# Side-chain swaps in an antibody Fv against a cupin domain protein

The target is a cupin domain-containing protein from Actinomycetes.

Target sequence: MKTTVFELDGDAVSARVTPEPSWQPFDEWDGQPLTNVQMAELLEVPRAELQLVQLRAGGHFVMHSSPDLAFCQVVRGRGVLRLPGGERLPFEGPELYVFQPGTRHEWTDIELDTLLSVCLVRRPSDG

Starting Fv, numbered sequentially along each chain: VH: EVQLVESGGSVVQPGRALRLSCAASGITSSVLKSYWVRQAPGKGLEWLGVIKDGSGQTYYADSVKGRFTISRDNSKNTLYLQMNSLRIEDTAVYYCAKLFVDDENDYSFKQVWGQGTTVTVSS VL: QSVLTQPRSVSGSPGQSVTISCTGTSSNDISSDYVSWYQQHPGKAPKFMIYDDSTRASGVPDRFSGSKSGNTASLIISGLQAEDEADYYCSSGPSFNFLVFGGGTQLTVL

Here is the predicted structure of the unmutated complex.
């Protein structure tokens, strides 16, 4: 996925173009192993992070949560989102999930290679 | 103010192991990333690896991958570097650094470094 | 071996301007990366000066500025002062996850 960040340079607009994501293995979350997961960090600003997460078919992302508000778009793919208590929500992209801070969830039963676009929004420091 | 204090540096023989600690104090906002960086005598800075403080995901420089492990204990605000199979070329000052949101300005980053701990590997 | 090339040394007189360059390679092109700059006085830890190519870290004087054009980043120090005498390192990566450092540049204030 091509990423373009527009910035001001004085009165002029400049563009930072990243042709392709820098994929890295995403092997664990808080000490628990992940299977067939990769991550690419697209943009880090003080109030937010934008990343891509890829789960290959057969992949697994353990039950977890983030302290941040997460806007998670399934760009493409097919699998199951599992919630605490065992509820299973089949998904097929495109679909948008919003996880309030602390909302536990698990990505499992990945049938087709799944691409997530994730925006994490941090709380202001005072509160 | 945020302060980082590294400890655990010593003189050791090749092949031995050593664990470094980085104790943090004064943190009032979430730490985003924590780093280990070293500097051999008379040489430049060398990044060794990073931990994303939220997820615990780590990445390492090729020069230490497989020998060094970064971990943390959030209850103690402490970052660790486990160094195994030490070599003479691992002789350096070891720094920890942390990236976080500036507690006075939510639109900027702050990065703080410790003063370093010295590891000498000699036979 | 550093994949970011910096000059070994630069010098300037008080009140003048100096520029320290940081150039990637063909296999490690930094045009899309985010470049940071660090200042290190002898016997001290590095200090975070510039990030995202041109953003000054908190508390850094306005006389320090950063830029990037293509595969070359620059640290510009205007109004040079004696305390600016230090080593300067660039670092780059697609994110703050990776801090590939340049070899460092020794600035002497004459």
């Amino acid at each position: 996925m091509k990423t373009t960040v527009f910035e001001l340079d004085g009165d002029a607009v400049s563009a930072r173009v990243t042709p392709e994501p820098s994929w890295q293995p995403f092997d664990e979350w808080d000490g628990q192993p992940l299977t067939n997961v990769q991550m690419a960090e697209l943009l880090e600003v003080p109030r937010a992070e934008l990343q891509l997460v890829q789960l290959r078919a057969g992949g697994h992302f353990v039950m977890h949560s983030s302290p941040d508000l997460a806007f998670c778009q399934v760009v493409r793919g097919r699998g199951v989102l599992r919630l605490p208590g065992g509820e299973r929500l089949p998904f097929e992209g495109p679909e948008l999930y919003v996880f309030q801070p602390g909302t536990r969830h698990e990505w499992t039963d990945i049938e087709l290679d799944t691409l997530l676009s994730v925006c994490l929004v941090r709380r202001p420091s005072d509160g | 103010e945020v302060q980082l204090v590294e400890s655990g540096g010593s003189v050791v023989q090749p092949g031995r192991a050593l664990r470094l600690s980085c104790a943090a104090s004064g943190i009032t906002s979430s730490v985003l990333k924590s780093y280990w960086v070293r500097q051999a005598p008379g040489k430049g800075l060398e990044w060794l690896g990073v931990i994303k403080d939220g997820s615990g995901q780590t990445y390492y420089a090729d020069s230490v991958k497989g020998r060094f492990t970064i971990s943390r204990d959030n209850s103690k605000n402490t970052l660790y570097l486990q160094m195994n199979s030490l070599r003479i070329e691992d002789t350096a000052v070891y720094y920890c650094a942390k990236l976080f949101v500036d507690d006075e300005n939510d639109y900027s980053f702050k990065q703080v470094w410790g003063q370093g701990t010295t590891v000498t590997v000699s036979s | 071996q550093s994949v970011l090339t910096q000059p070994r040394s630069v010098s300037g007189s008080p009140g003048q301007s100096v520029t320290i360059s940081c150039t990637g390679t063909s296999s490690n092109d930094i045009s899309s990366d985010y470049v940071s700059w660090y200042q290190q006085h002898p016997g001290k830890a590095p200090k975070f000066m510039i990030y995202d190519d041109s953003t000054r870290a908190s508390g850094v004087p306005d006389r320090f500025s950063g830029s990037k054009s293509g595969n070359t980043a620059s640290l510009i120090i205007s109004g040079l002062q004696a305390e600016d005498e230090a080593d300067y390192y660039c670092s780059s990566g697609p994110s703050f996850n990776f801090l590939v450092f340049g070899g460092g540049t020794q600035l002497t204030v004459l």

All structures and binding outcomes here are computed predictions, not measurements.

1. The first mutant combines VH S55Y, VH D103E and VL D33E. It ranks lower than the starting design, which remains the current lead. VH S55, in CDR-H2, rests against target F26 and W29 and shares a backbone hydrogen bond with target D30. Tyrosine reaches target S66, P67, D68 and L120 but gives up F26 and D30, suggesting that its bulk shifts the loop. VH E103 makes no lasting contact, while VL E33 keeps the backbone bond to target R16.

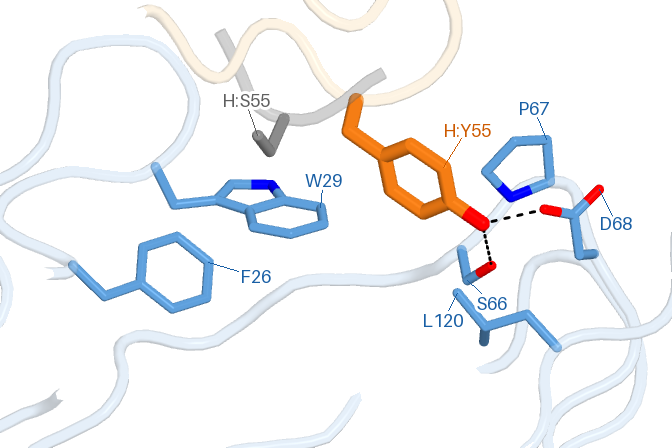
VH S55Y, with the old side chain in gray, the new one in orange, and target F26, W29, S66, P67, D68 and L120 in blue. In every panel, a dashed line is a polar contact in that particular model; the text goes by what most predictions agree on, which may be fewer bonds.

2. VH K52R with VH Q57N is expected to enhance affinity, and this mutant becomes the current lead. The lysine forms a salt bridge with target E49. Arginine, with its broader charged group, bridges both target E41 and E49 and lies against M39. VH N57 still touches target F26 and bonds to the D27 backbone, but loses E28. The arginine is the likelier source of the gain, although neither swap is tested alone.

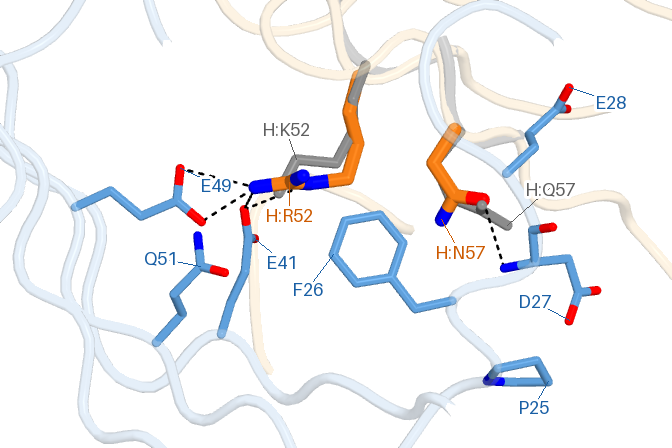
VH K52R and VH Q57N with target F26, D27, E28, E41 and E49.

3. VL S31T and VL D52E leave predicted affinity essentially unchanged and are not kept. Both are conservative swaps at the rim of the interface. VL residue 31 grazes target R16 either way, and VL residue 52 trades a faint contact with R16 for equally faint ones with target E44 and V45.

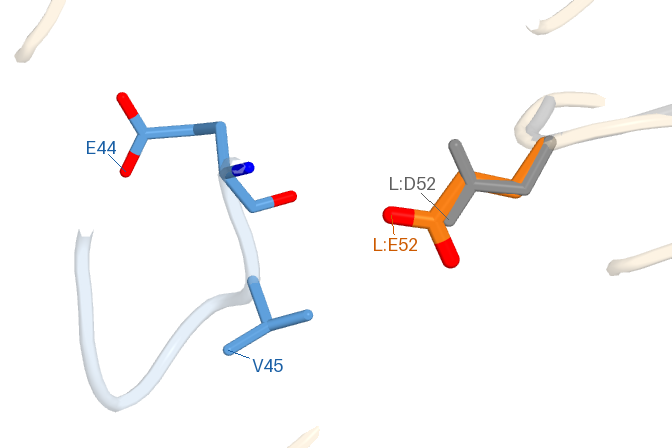
VL D52E beside target E44 and V45.

4. The combination of VH S29T, VH R52L and VL D53Q is strongly disfavored by the calculation. Leucine cannot pair with target E41 and E49 and only brushes M39. In CDR-L2, glutamine likewise gives up the aspartate's salt bridge to target R16. VH S29 has little contact to lose, so the missing charge pairs are the probable cause.

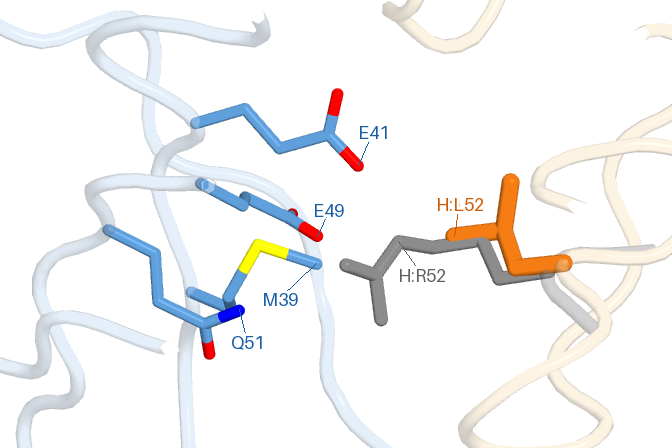
VH R52L with target M39, E41, E49 and Q51.

5. VH F109Y, VL S95G and VL F98Y together are expected to reduce affinity. In CDR-H3, VH F109 lies across target E44, V45 and P46; tyrosine adds bonds to the backbone there but no longer packs against E44. Glycine removes the serine's hydrogen bond to target E41, and VH K33 loses its E41 salt bridge too. VL Y98 still meets target Q24. A looser hold on E41 may outweigh the new bonds.

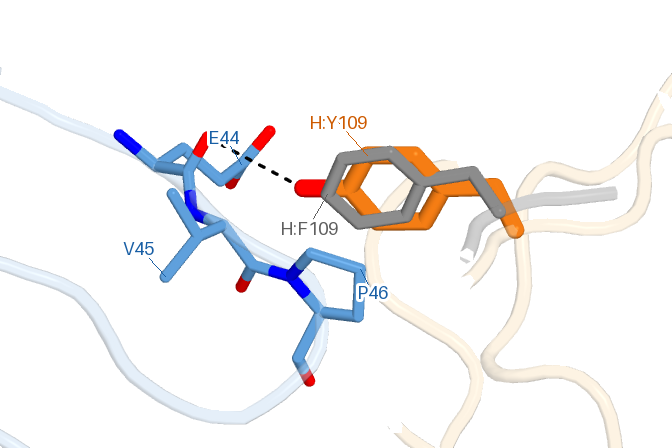
VH F109Y with target E44, V45 and P46.

6. A mutant carrying VH R52G, VH D106L and VL Y34L ranks far lower. It cannot be placed reliably on the target, so its contacts are unknown. The swaps remove the arginine that pairs with target E41 and E49, an aspartate near target R47 and the ring that leans on target R16. Losing the arginine plausibly matters, as in mutant 4.

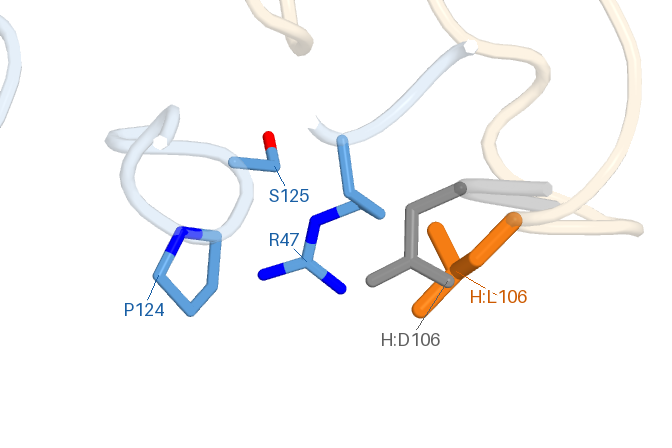
VH D106L with target R47, P124 and S125.

7. Pairing VH V101S with VL S95R is expected to reduce affinity sharply. VH S101 still touches target P46, though it offers less nonpolar surface than valine. VL R95 exchanges the serine's contacts with target E41 for a bond to the E44 backbone, while its neighbors VL P94 and F96 lose their packing. The long side chain may crowd CDR-L3, even though its charge suits this acidic patch.

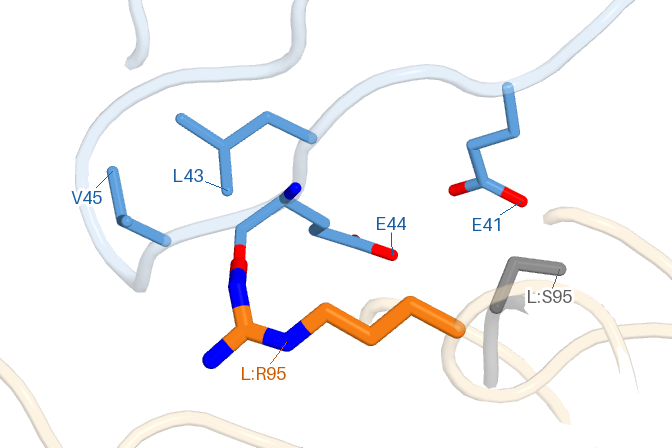
VL S95R with target E41, L43, E44 and V45.

8. The set VH N57Q, VH Y107D and VL F96R is favored by the calculation and joins VH R52 in the current lead. Restoring the longer glutamine recovers the bond to the target E28 backbone. VH D107 replaces the tyrosine's packing and hydrogen bond to target R47 with a salt bridge. VL R96 lies against target E44, as phenylalanine does, and adds a salt bridge and a bond to its backbone. Matching opposite charges probably helps, but the contributions cannot be separated.

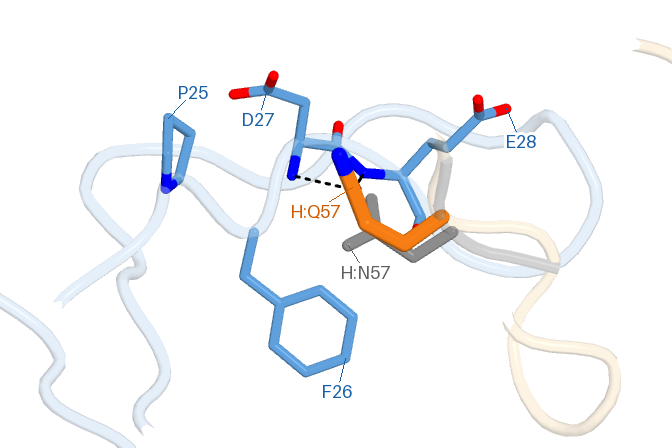
VH N57Q alongside target P25, F26, D27 and E28.

9. With VH L32I and VH S108D, the design ranks about level, so the current lead stays. Isoleucine takes over the leucine's packing against target R122, and VH residue 108 only skims target P46 in either form. VL R96 loses its salt bridge to target E44 at no evident cost, a caution against crediting that bridge alone for the previous gain.

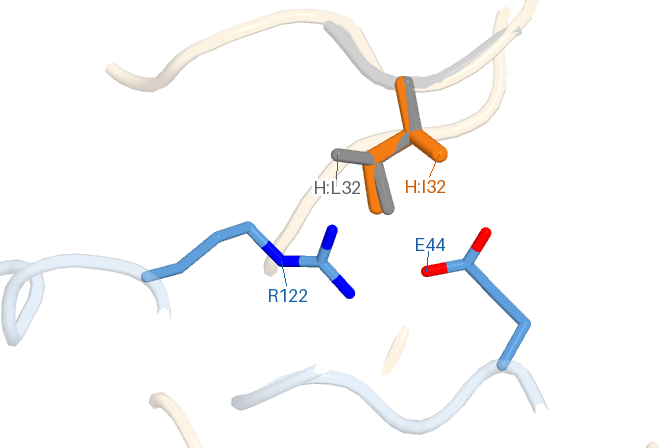
VH L32I with target E44 and R122.

10. VH R52T plus VH F109Y ranks far below the current lead. Short, neutral threonine keeps none of the arginine's contacts with target M39, E41 and E49. Nearby, VH Q57 and Y59 lose their bonds to the target backbone at P25, D27 and E28. VH Y109 behaves as in mutant 5. The pattern suggests that the arginine helps seat CDR-H2, although the tyrosine may share the blame.

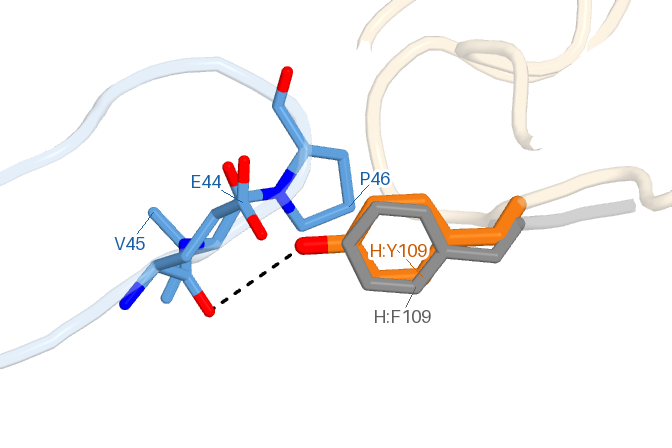
VH F109Y next to target E44, V45 and P46.

11. The calculation strongly disfavors VH Y59I with VL S95K. VH Y59 covers target Q24 and P25 and bonds to the P25 backbone, whereas isoleucine retains only Q24. VL K95 gains hydrogen bonds to target T18 and the L42 backbone, but VH Q57 slips from target D27 and E28 to P25. The new bonds apparently cannot repay the disturbance to CDR-H2.

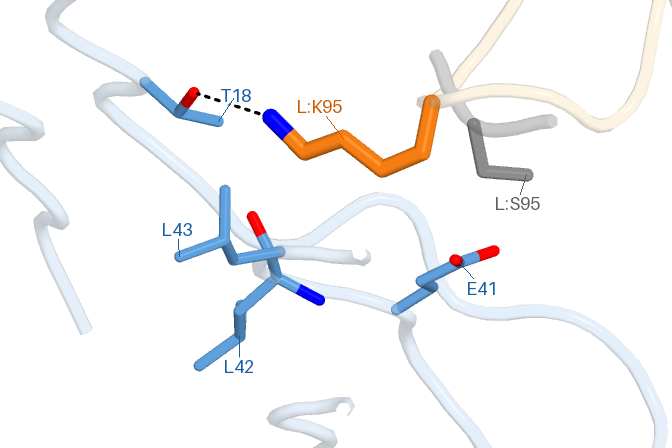
VL S95K with target T18, E41, L42 and L43.

12. VH D106Y, VL T55K and VL S95N make no appreciable difference to predicted affinity and are not carried forward. In the current lead, VH D106 forms a salt bridge with target R47. Tyrosine loses it, perhaps tolerably because VH D107 also pairs with R47. VL residue 55 stays clear of the target, and the compact VL N95 packs against target E41 as serine does.

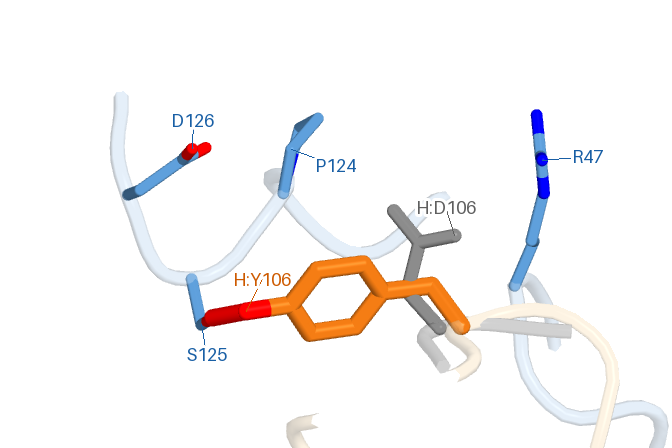
VH D106Y with target R47, P124, S125 and D126.

13. Introducing VH S55W, VH F109Y and VL D53I is expected to reduce affinity greatly. Tryptophan keeps the serine's contacts and adds target Q51 and L120, yet VH Q57 and Y59 lose their bonds to the target backbone, so bulk may again displace the loop. VH Y109 gives up packing against target E44, and VL I53 abandons the salt bridge to target R16. Any of the three could contribute.

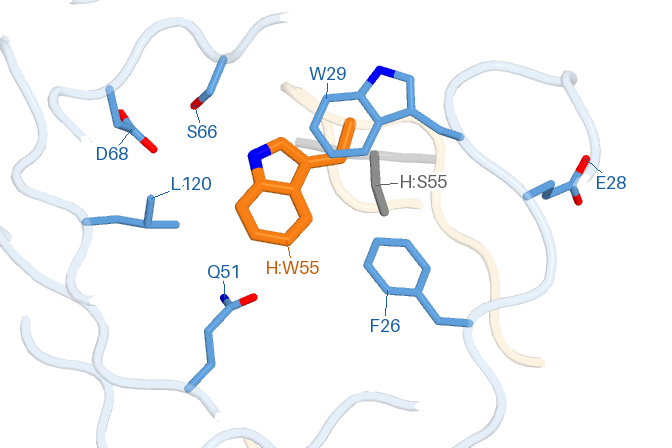
VH S55W with target F26, W29, Q51 and L120.

14. The mutant with VH Y59F, VH L99N and VH D107E ranks much lower. Phenylalanine lacks only the tyrosine's hydroxyl, but it loses both the hydrogen bond and the packing at target Q24 and P25. VH Q57 also loses its backbone partners. VH E107 preserves the bridge to target R47. VH L99 hardly meets the target, so its contacts cannot explain any cost of asparagine there.

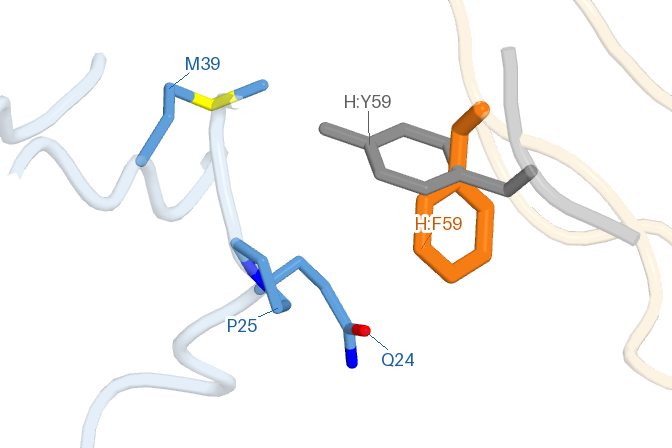
VH Y59F with target Q24, P25 and M39.

15. VH S55K, VH S108N and VL R96A are heavily disfavored by the calculation. Lysine touches target W29 and L120 but lets go of F26 and D30, and the bonds from VH Q57 and Y59 disappear again. Alanine is too short to keep any of the arginine's contacts with target E44, while VH N108 remains peripheral. Both CDR-H2 and CDR-L3 probably suffer.

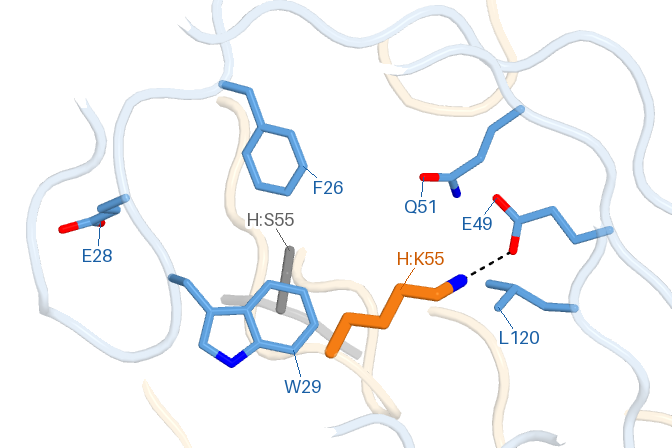
VH S55K with target F26, E28, W29, E49 and L120.

The best design overall is mutant 8, which ranks far higher than the start and has a confidently predicted interface. It carries VH K52R, VH Y107D and VL F96R, with VH residue 57 back at its original glutamine.

Final Fv: VH: EVQLVESGGSVVQPGRALRLSCAASGITSSVLKSYWVRQAPGKGLEWLGVIRDGSGQTYYADSVKGRFTISRDNSKNTLYLQMNSLRIEDTAVYYCAKLFVDDENDDSFKQVWGQGTTVTVSS VL: QSVLTQPRSVSGSPGQSVTISCTGTSSNDISSDYVSWYQQHPGKAPKFMIYDDSTRASGVPDRFSGSKSGNTASLIISGLQAEDEADYYCSSGPSRNFLVFGGGTQLTVL

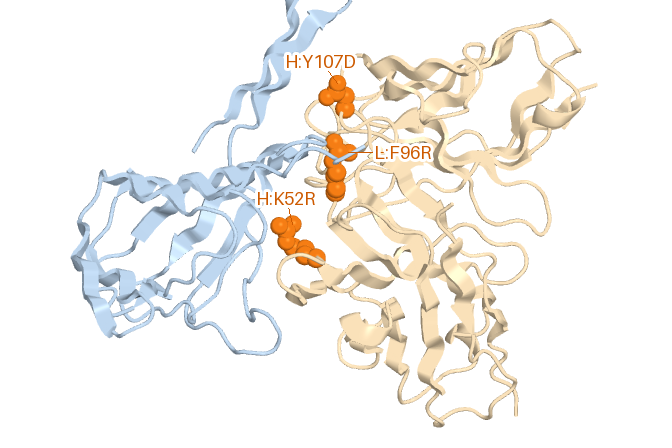
The whole final complex, with the target in pale blue, the binder in pale orange and side chains that differ from the start as orange spheres.

Against this target, the predictions favor well-placed opposite charges. Target E41, E44 and E49 are met by VH K33, VH R52 and VL R96, and every mutant that removes VH R52 ranks far lower. Acidic side chains at VH 107 and VL 53 answer target R47 and R16, respectively.

The predictions also favor a close fit of CDR-H2 along the target loop from Q24 to D30. That means a small serine at VH 55, an amide at VH 57 and a tyrosine at VH 59, each bonding to the target backbone. Nonpolar VH V101 and F109 cover the area around target P46.

The disfavored mutants point away from large side chains at VH 55, long basic ones or glycine at VL 95, tyrosine at VH 109, uncharged residues at VH 52 or VL 53, and replacement of VH Y59. Each of these is an inference, because the swaps always come in groups. Overall, the predictions favor adding contacts only where the CDR-H2 fit and the main charge pairs survive.